# Reading an antibody interface on a YopX domain protein

The target was a YopX protein domain-containing protein from Acrobeloides nanus, possibly a single domain of it.

Target sequence: MIQIQYRPGCTKDGKNFKEGEVYRVEHLIYKCENDFMFPQGCYTTDGNDIKIGQKVMDYDKNSIYECFGANLKIGYNEKYCGRFHPCEDFPEEEKKKFKPQHHYRVYSEAIINP

Starting antibody Fv: VH: QVQLQQPGTDLVKPGASVKLSCKASGYTFTKRYMHWVKQRPGQGLEWIGNIRPRSAYRNQNEKFKNKATLTVDKSSSTAYMHLSSLTSEDSAVYYCAIFYGSLDYWGQGTTLTVSS VL: DIVMTQSQKFMSTSVGDRVSVTCKASQNIDDDLAWYQQKPGQSPKALIYSASTRFSGVPDRFTGSGSGTDFTLTISDVQSEDLTEYFCEQDWHVPVTFGGGTKLEIK

Predicted starting complex, target first:
């Protein structure tokens, strides 16, 4: 007689997670829900959380943080505004936009497996 | 007109500490990061870090985290760099600098000599 | 840290010549490169940012070029006041780093 028990949970990067457990890795945040690791957002180098679709301007560090993604893809970008183009000098209307000429560094990006 | 005033020279003994000043005028002090740069003959230029005067937040080169402490006094529009445990390696010219109005402004530099 | 290399420490030239100072980054920095001039006993003076854009008041004879890892400052019609030292600087990554410098000398 063989007894088989179903254990809800997720596996990612060779690690096991229980339902509802949060995994923070390489600036990305995942949560185990219904046996799948779903993207929840990003976190900065200082450990502050940012939501998917959110863009934050950090004047102390002169940097822009972005957590971007769709259902299949999540990524974190941290852009140093530079000495000659400080974040504070952006026009107010431009501060709501991501500008292509600002120097982006993609720190991490992942394709999300449902 | 934008001006960054630094003392011209300072002579100190090994093991001591020193506080270098950079007095700013001609702009709103709290609106610009104050940068600090070290220049030794043969070693070139090294970025020490900067400080945001509005918040006193310090962004420092890891190489200098145990050597240099950046501060500001907003009431006098003056930035300071405290150098500790001085050795001959700290003998250099130290500049403060800002970017303002699309121009790059530097102090004239303080020549620090650490001599036994 | 990003290492900025100026392979020639000294270069000989004459007034009226065309000379090129080179700078190489240890990794891609796109166009986040600045050029500085420094005369003896003076603080550095910024000439070029974003690899090719002159600061206001910088003469047209100073031209910056390059992207990625290889950058060039070209001085056409060299003047006597140009016979001094030049540094590159990257603004791609903290900490900001500088090249070792290139001194232009009279031939």
């Amino acid at each position: 007689m063989i007894q088989i028990q179903y254990r809800p949970g997720c596996t990612k990067d060779g690690k096991n997670f229980k339902e509802g457990e949060v995994y923070r890795v390489e600036h990305l945040i995942y949560k185990c829900e219904n046996d799948f690791m779903f993207p929840q957002g990003c976190y900065t180098t200082d450990g502050n959380d940012i939501k998917i679709g959110q863009k934050v301007m950090d004047y102390d560090k002169n940097s822009i943080y972005e957590c971007f993604g769709a259902n299949l893809k999540i990524g974190y970008n941290e852009k140093y505004c530079g000495r000659f183009h400080p974040c504070e000098d952006f026009p107010e209307e431009e501060k709501k936009k991501f500008k292509p000429q600002h120097h982006y560094r993609v720190y991490s990006e992942a394709i999300i497996n449902p | 007109q934008v001006q960054l005033q630094q003392p011209g020279t300072d002579l100190v003994k090994p093991g001591a500490s020193v506080k270098l000043s950079c007095k700013a005028s001609g702009y709103t002090f709290t609106k610009r990061y104050m940068h600090w740069v070290k220049q030794r003959p043969g070693q070139g230029l090294e970025w020490i870090g900067n400080i945001r005067p509005r918040s006193a937040y310090r962004n420092q080169n890891e190489k200098f985290k145990n050597k240099a402490t950046l501060t500001v006094d907003k009431s006098s529009s003056t930035a300071y760099m405290h150098l500790s445990s001085l050795t001959s390696e700290d003998s250099a010219v130290y500049y403060c600098a800002i970017f303002y109005g699309s121009l790059d402004y530097w102090g004239q530099g303080t020549t620090l000599t650490v001599s036994s | 840290d990003i290492v900025m290399t100026q392979s020639q420490k000294f270069m000989s030239t004459s007034v009226g010549d065309r000379v090129s100072v080179t700078c190489k980054a240890s990794q891609n920095i796109d166009d986040d490169l600045a050029w500085y001039q420094q005369k003896p006993g003076q603080s550095p003076k910024a000439l070029i940012y974003s690899a090719s854009t002159r600061f206001s008041g910088v003469p047209d004879r100073f031209t910056g070029s390059g992207s990625g890892t290889d950058f060039t400052l070209t001085i056409s019609d060299v003047q006597s006041e140009d016979l001094t030292e030049y540094f590159c600087e990257q603004d791609w990554h903290v900490p900001v780093t500088f090249g070792g410098g290139t001194k232009l000398e009279i031939k």

Heavy- and light-chain residues carry the prefixes H: and L:, and target residues carry none. Numbering is sequential along each chain. All structures and outcomes were computed, and none was tested experimentally.

The starting design sat mainly on two target loops. Around Asp60, H:Arg52 formed a salt bridge while H:Tyr33, H:Ser55 and H:Asn59 made hydrogen bonds. On the other loop, H:Asp104 paired with Arg83, and both chains surrounded Phe84. Each variant was built on, and compared with, the best design so far, called the incumbent.

## Variant 1

Changing H:serine 102 to arginine and L:phenylalanine 55 to methionine was predicted to strengthen binding. Neither residue at H:102, in CDR-H3, held a steady target contact. In CDR-L2, methionine kept the packing on Phe84, perhaps fitting the ring more flexibly. L:Ala46 also gained contact with Phe84, and H:Asn59 with Lys61. Neither replacement could be credited alone, and both were carried forward.

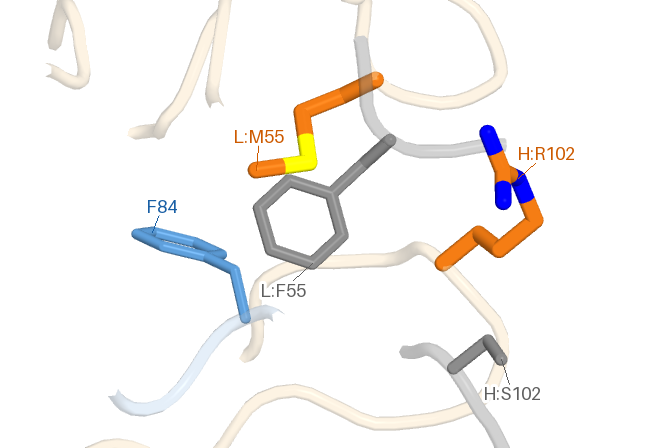
L:phenylalanine 55 to methionine and H:serine 102 to arginine with Phe84, showing old side chains in gray, new ones in orange and target residues in blue. In every panel, a dashed line is a polar contact in that particular model; the text follows the consensus of the predictions, so the two can differ.

## Variant 2

With H:phenylalanine 99 to tyrosine, L:glutamate 89 to tryptophan and L:tryptophan 92 to isoleucine, predicted affinity was far lower. H:Phe99 had rested against Arg83 and Phe84, L:Glu89 had grazed Phe84, and L:Trp92 had contacted Lys79 and Tyr80. No reliable pose emerged, so crowding around Phe84 was only a possible explanation.

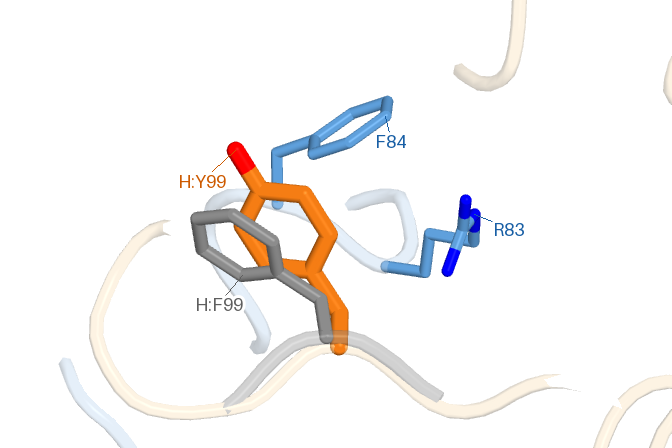
H:phenylalanine 99 to tyrosine beside Arg83 and Phe84, overlaid on the earlier pose.

## Variant 3

H:phenylalanine 99 to valine, L:valine 94 to proline and L:valine 96 to leucine were together expected to help. Valine preserved the packing on Arg83 and Phe84, suggesting that no ring was needed there. In CDR-L3, proline still lay against Tyr80, while leucine only brushed Tyr80 and Arg83. These contacts did not explain the gain. This variant became the incumbent.

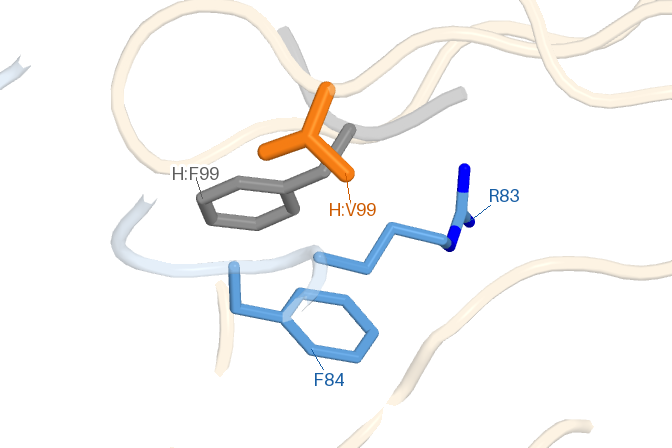
H:phenylalanine 99 to valine beside Arg83 and Phe84.

## Variant 4

Replacing H:arginine 54 with lysine, L:methionine 55 with glutamine and L:proline 94 with serine made binding much less likely, by the model. The arginine had only grazed Glu88, but methionine and proline had covered Phe84 and Tyr80. Making both ring contacts more polar may have been costly, though there was no trustworthy pose to inspect.

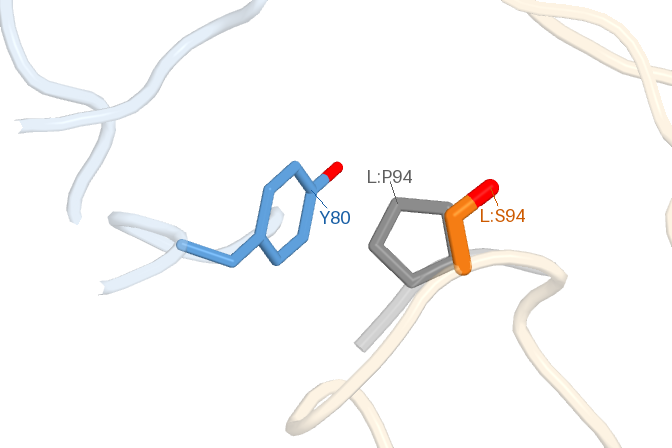
L:proline 94 to serine beside Tyr80, overlaid on the earlier pose.

## Variant 5

H:tyrosine 57 to lysine with L:tryptophan 92 to phenylalanine ranked about level with the incumbent, which stayed. Lysine kept the contact with Asp60 but lost Lys61, which H:Asn59 picked up. Phenylalanine gave up tryptophan's packing on Lys79 and just reached Tyr80. Neither original side chain appeared indispensable.

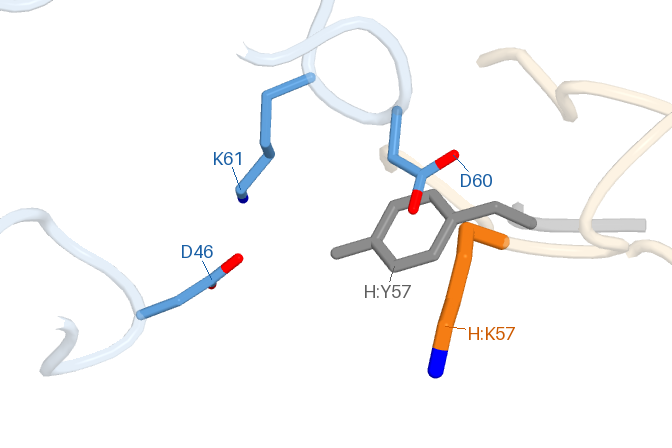
H:tyrosine 57 to lysine with Asp46, Asp60 and Lys61.

## Variant 6

The combination of H:threonine 30 to alanine, H:arginine 52 to phenylalanine and L:aspartate 91 to glutamate was expected to hurt badly. No dependable pose was found. Threonine had made no steady contact, but H:Arg52 had bridged Asp60 and Glu88, which uncharged phenylalanine cannot do. Lengthening L:Asp91 may also have disturbed its hydrogen bond to the Arg83 backbone.

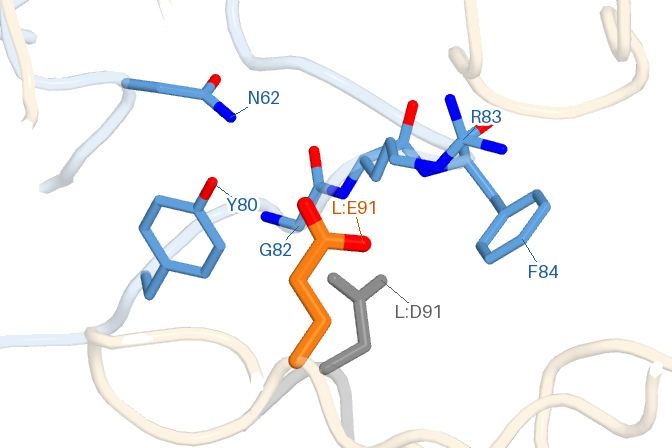
L:aspartate 91 to glutamate with Asn62, Tyr80, Gly82, Arg83 and Phe84, overlaid on the earlier pose.

## Variant 7

Predicted affinity fell sharply with H:arginine 52 to leucine, H:serine 55 to aspartate and L:methionine 55 to valine. The old residues had supplied salt bridges to Asp60 and Glu88, a hydrogen bond to Asp60, and packing on Phe84, respectively. The model could not place the variant confidently. Plausibly, CDR-H2 had become too negative for this acidic patch.

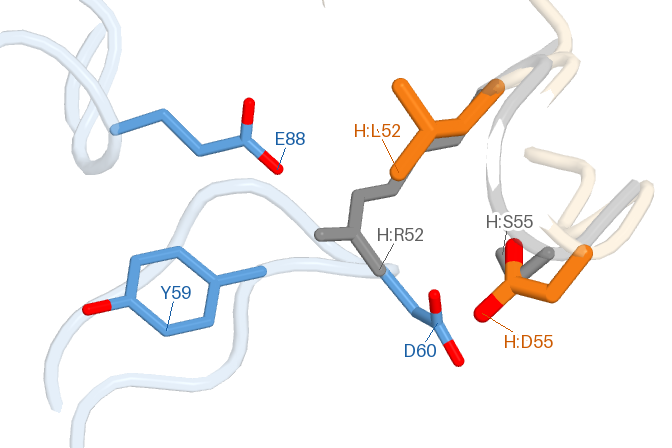
H:arginine 52 to leucine and H:serine 55 to aspartate with Tyr59, Asp60 and Glu88, overlaid on the earlier pose.

## Variant 8

H:arginine 54 to lysine plus H:serine 55 to aspartate ranked far lower. Lysine lost a marginal contact with Glu88. Where serine had hydrogen-bonded to Asp60, aspartate put one negative charge near another, and packing on Tyr59, Lys61 and Asn62 was lost nearby. Repulsion was the likeliest cause.

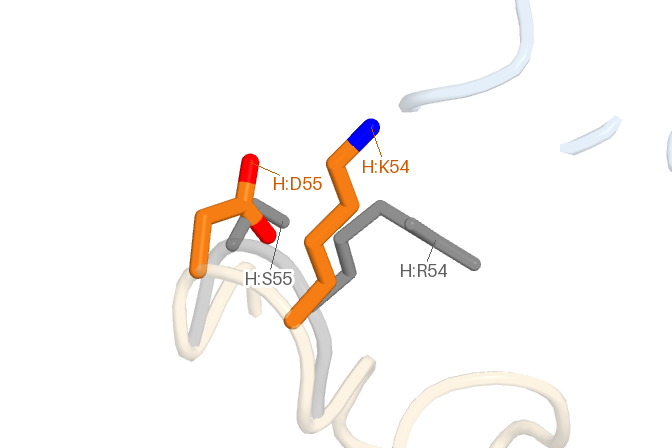
H:serine 55 to aspartate and H:arginine 54 to lysine, with the old binder overlaid on the new pose and no target residue near enough to draw.

## Variant 9

Changing H:histidine 35 to serine and H:tyrosine 57 to asparagine was predicted to weaken binding greatly. Small serine lost histidine's packing on Arg83. Asparagine hydrogen-bonded to Asp60 but no longer covered Lys61. The pose shifted, and the salt bridge from H:Arg32 to Asp89 broke. Arg83 may have needed a bulkier neighbor in CDR-H1.

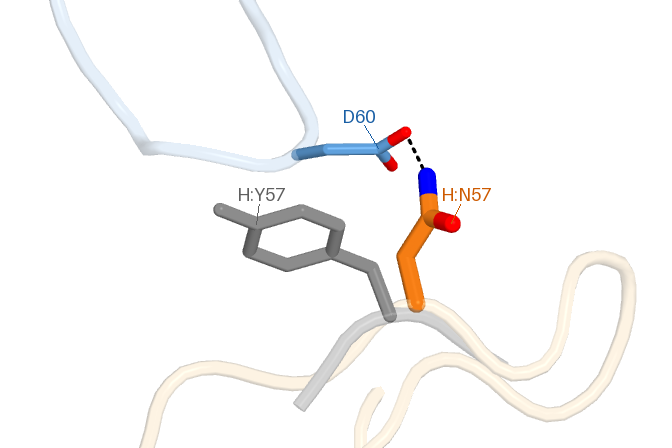
H:tyrosine 57 to asparagine beside Asp60, with the old binder overlaid on the new pose.

## Variant 10

H:histidine 35 to tryptophan, H:aspartate 104 to tyrosine and L:tyrosine 49 to glutamine left predicted affinity essentially unchanged, and were not kept. Tryptophan still packed on Arg83. H:Tyr104 traded the salt bridge to Arg83 for a hydrogen bond and packing, while L:Glu89 took over the charge pairing, possibly compensating. Glutamine stayed against Phe84 and hydrogen-bonded to His85.

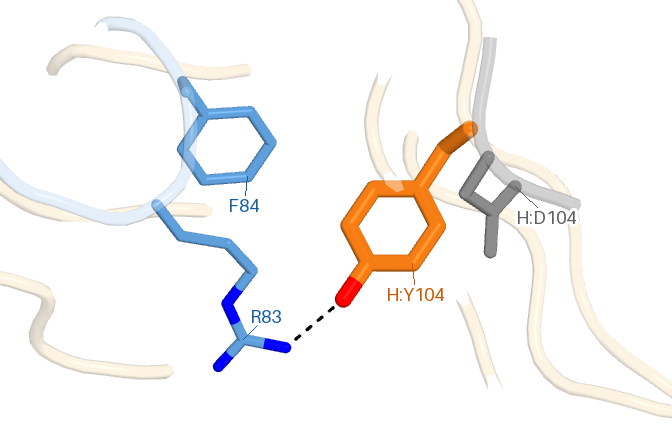
H:aspartate 104 to tyrosine beside Arg83 and Phe84.

## Variant 11

After H:serine 55 to asparagine, L:alanine 34 to glycine and L:tyrosine 49 to serine, the ranking hardly moved and the incumbent remained. Asparagine kept the hydrogen bond to Asp60, supporting the idea that aspartate's charge had been the problem there. Glycine lost Phe84 and L:Ser49 lost His85, while H:Asp104 gained packing on Phe84.

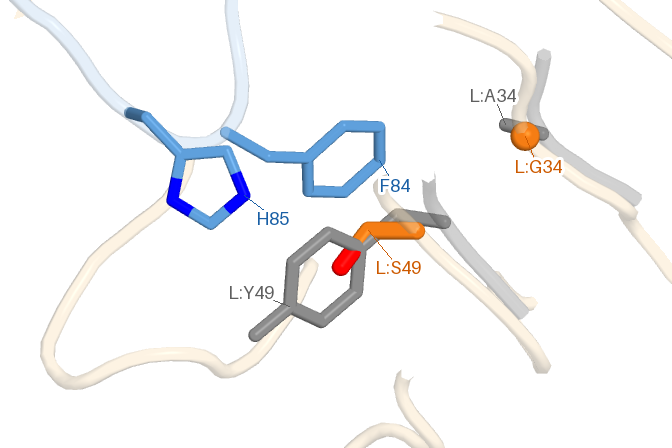
L:tyrosine 49 to serine and L:alanine 34 to glycine with Phe84 and His85.

## Variant 12

H:tyrosine 33 to histidine with L:proline 94 to serine was expected neither to help nor to hurt, and was set aside. Histidine hydrogen-bonded to the backbone of Asp60 as well as Tyr59, but gave up packing on Asn62 and Pro86. Serine lost Tyr80. Gains and losses may have canceled.

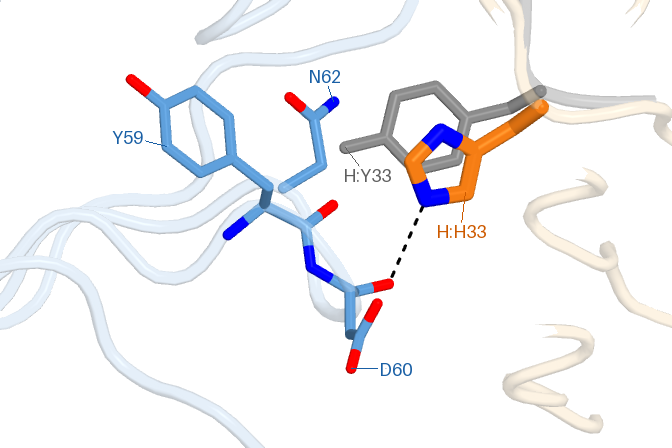
H:tyrosine 33 to histidine with Tyr59, Asp60 and Asn62, the old binder overlaid on the new pose.

## Variant 13

Binding became less likely, by the model, with H:tyrosine 33 to arginine, L:aspartate 91 to glycine and L:leucine 96 to glutamine. Arginine added a salt bridge to Glu88, and glutamine remained as marginal as leucine. Glycine, however, lost the packing and backbone hydrogen bond at Arg83, and the H:Asp104 salt bridge disappeared. Those losses probably outweighed the new charge pair.

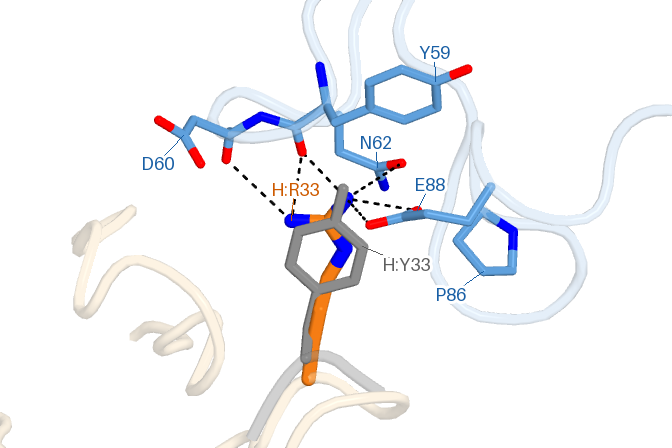
H:tyrosine 33 to arginine with Tyr59, Asp60, Asn62, Pro86 and Glu88.

## Variant 14

H:tyrosine 33 to histidine, L:tryptophan 92 to tyrosine and L:histidine 93 to threonine gave higher predicted affinity. H:His33 again bonded to the Tyr59 and Asp60 backbones, this time with L:Pro94 still on Tyr80. Both new CDR-L3 residues only skimmed Tyr80, but neighboring L:Asp91 gained packing on Phe84. Credit could not be divided, and all three replacements entered the incumbent.

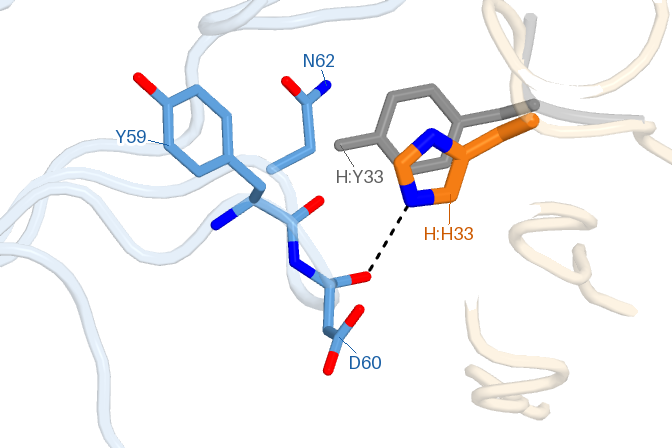
H:tyrosine 33 to histidine with Tyr59, Asp60 and Asn62, the old binder overlaid on the new pose.

## Variant 15

With H:arginine 54 to lysine, H:glycine 101 to leucine and L:methionine 55 to glutamine, predicted binding stayed much the same, so the incumbent stood. Neither lysine nor leucine held a steady contact. Glutamine loosened on Phe84 and the H:Asp104 salt bridge was lost, while H:Arg102 gained a hydrogen bond to His85. Every replacement from variant 4 had now been tolerated in another setting, suggesting that their effects depended on context.

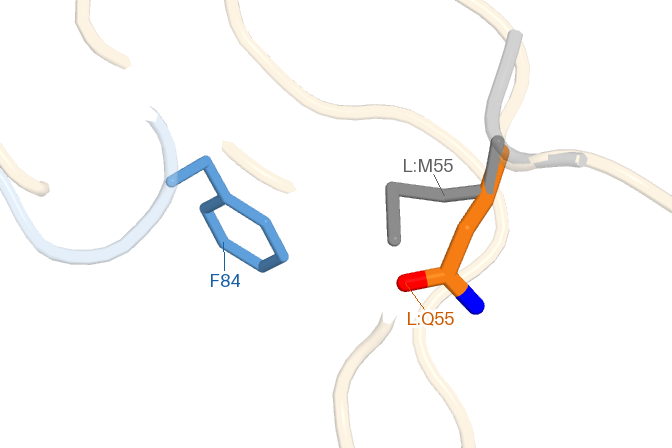
L:methionine 55 to glutamine beside Phe84.

## The final design and the target's preferences

The best design was variant 14, which also carried the replacements from variants 1 and 3. It ranked far higher than the start, with moderate confidence in its predicted interface.

Final sequence: VH: QVQLQQPGTDLVKPGASVKLSCKASGYTFTKRHMHWVKQRPGQGLEWIGNIRPRSAYRNQNEKFKNKATLTVDKSSSTAYMHLSSLTSEDSAVYYCAIVYGRLDYWGQGTTLTVSS VL: DIVMTQSQKFMSTSVGDRVSVTCKASQNIDDDLAWYQQKPGQSPKALIYSASTRMSGVPDRFTGSGSGTDFTLTISDVQSEDLTEYFCEQDYTPPLTFGGGTKLEIK

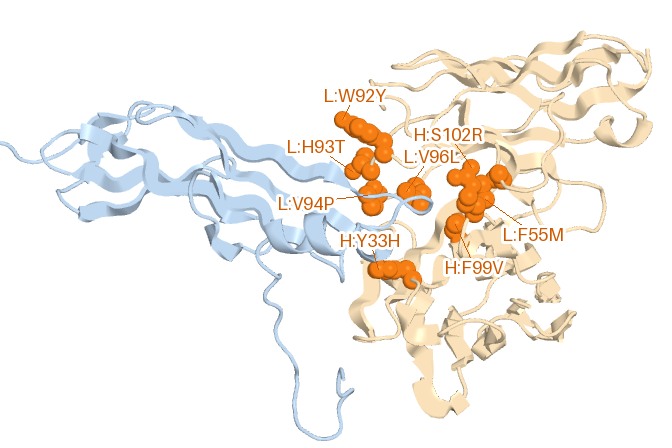
The final complex, with the target in pale blue, the binder in pale orange and side chains differing from the start as orange spheres.

Around Asp60, Glu88 and Asp89, the predictions favored arginines at H:32 and H:52, a neutral hydrogen-bond donor at H:55, and a backbone-bonding side chain such as histidine at H:33. For Arg83, they favored a ring at H:35, aspartate at L:91 and an acidic partner such as H:Asp104. Nonpolar side chains suited the aromatic residues: H:Val99 and L:Met55 on Phe84, and L:Pro94 on Tyr80. H:57 and L:49 were more permissive.

The predictions argued against negative charge beside Asp60, losing H:Arg52, stripping contacts from Arg83 and enlarging H:99 and L:89 together. Since replacements always came in groups, each preference remained an inference.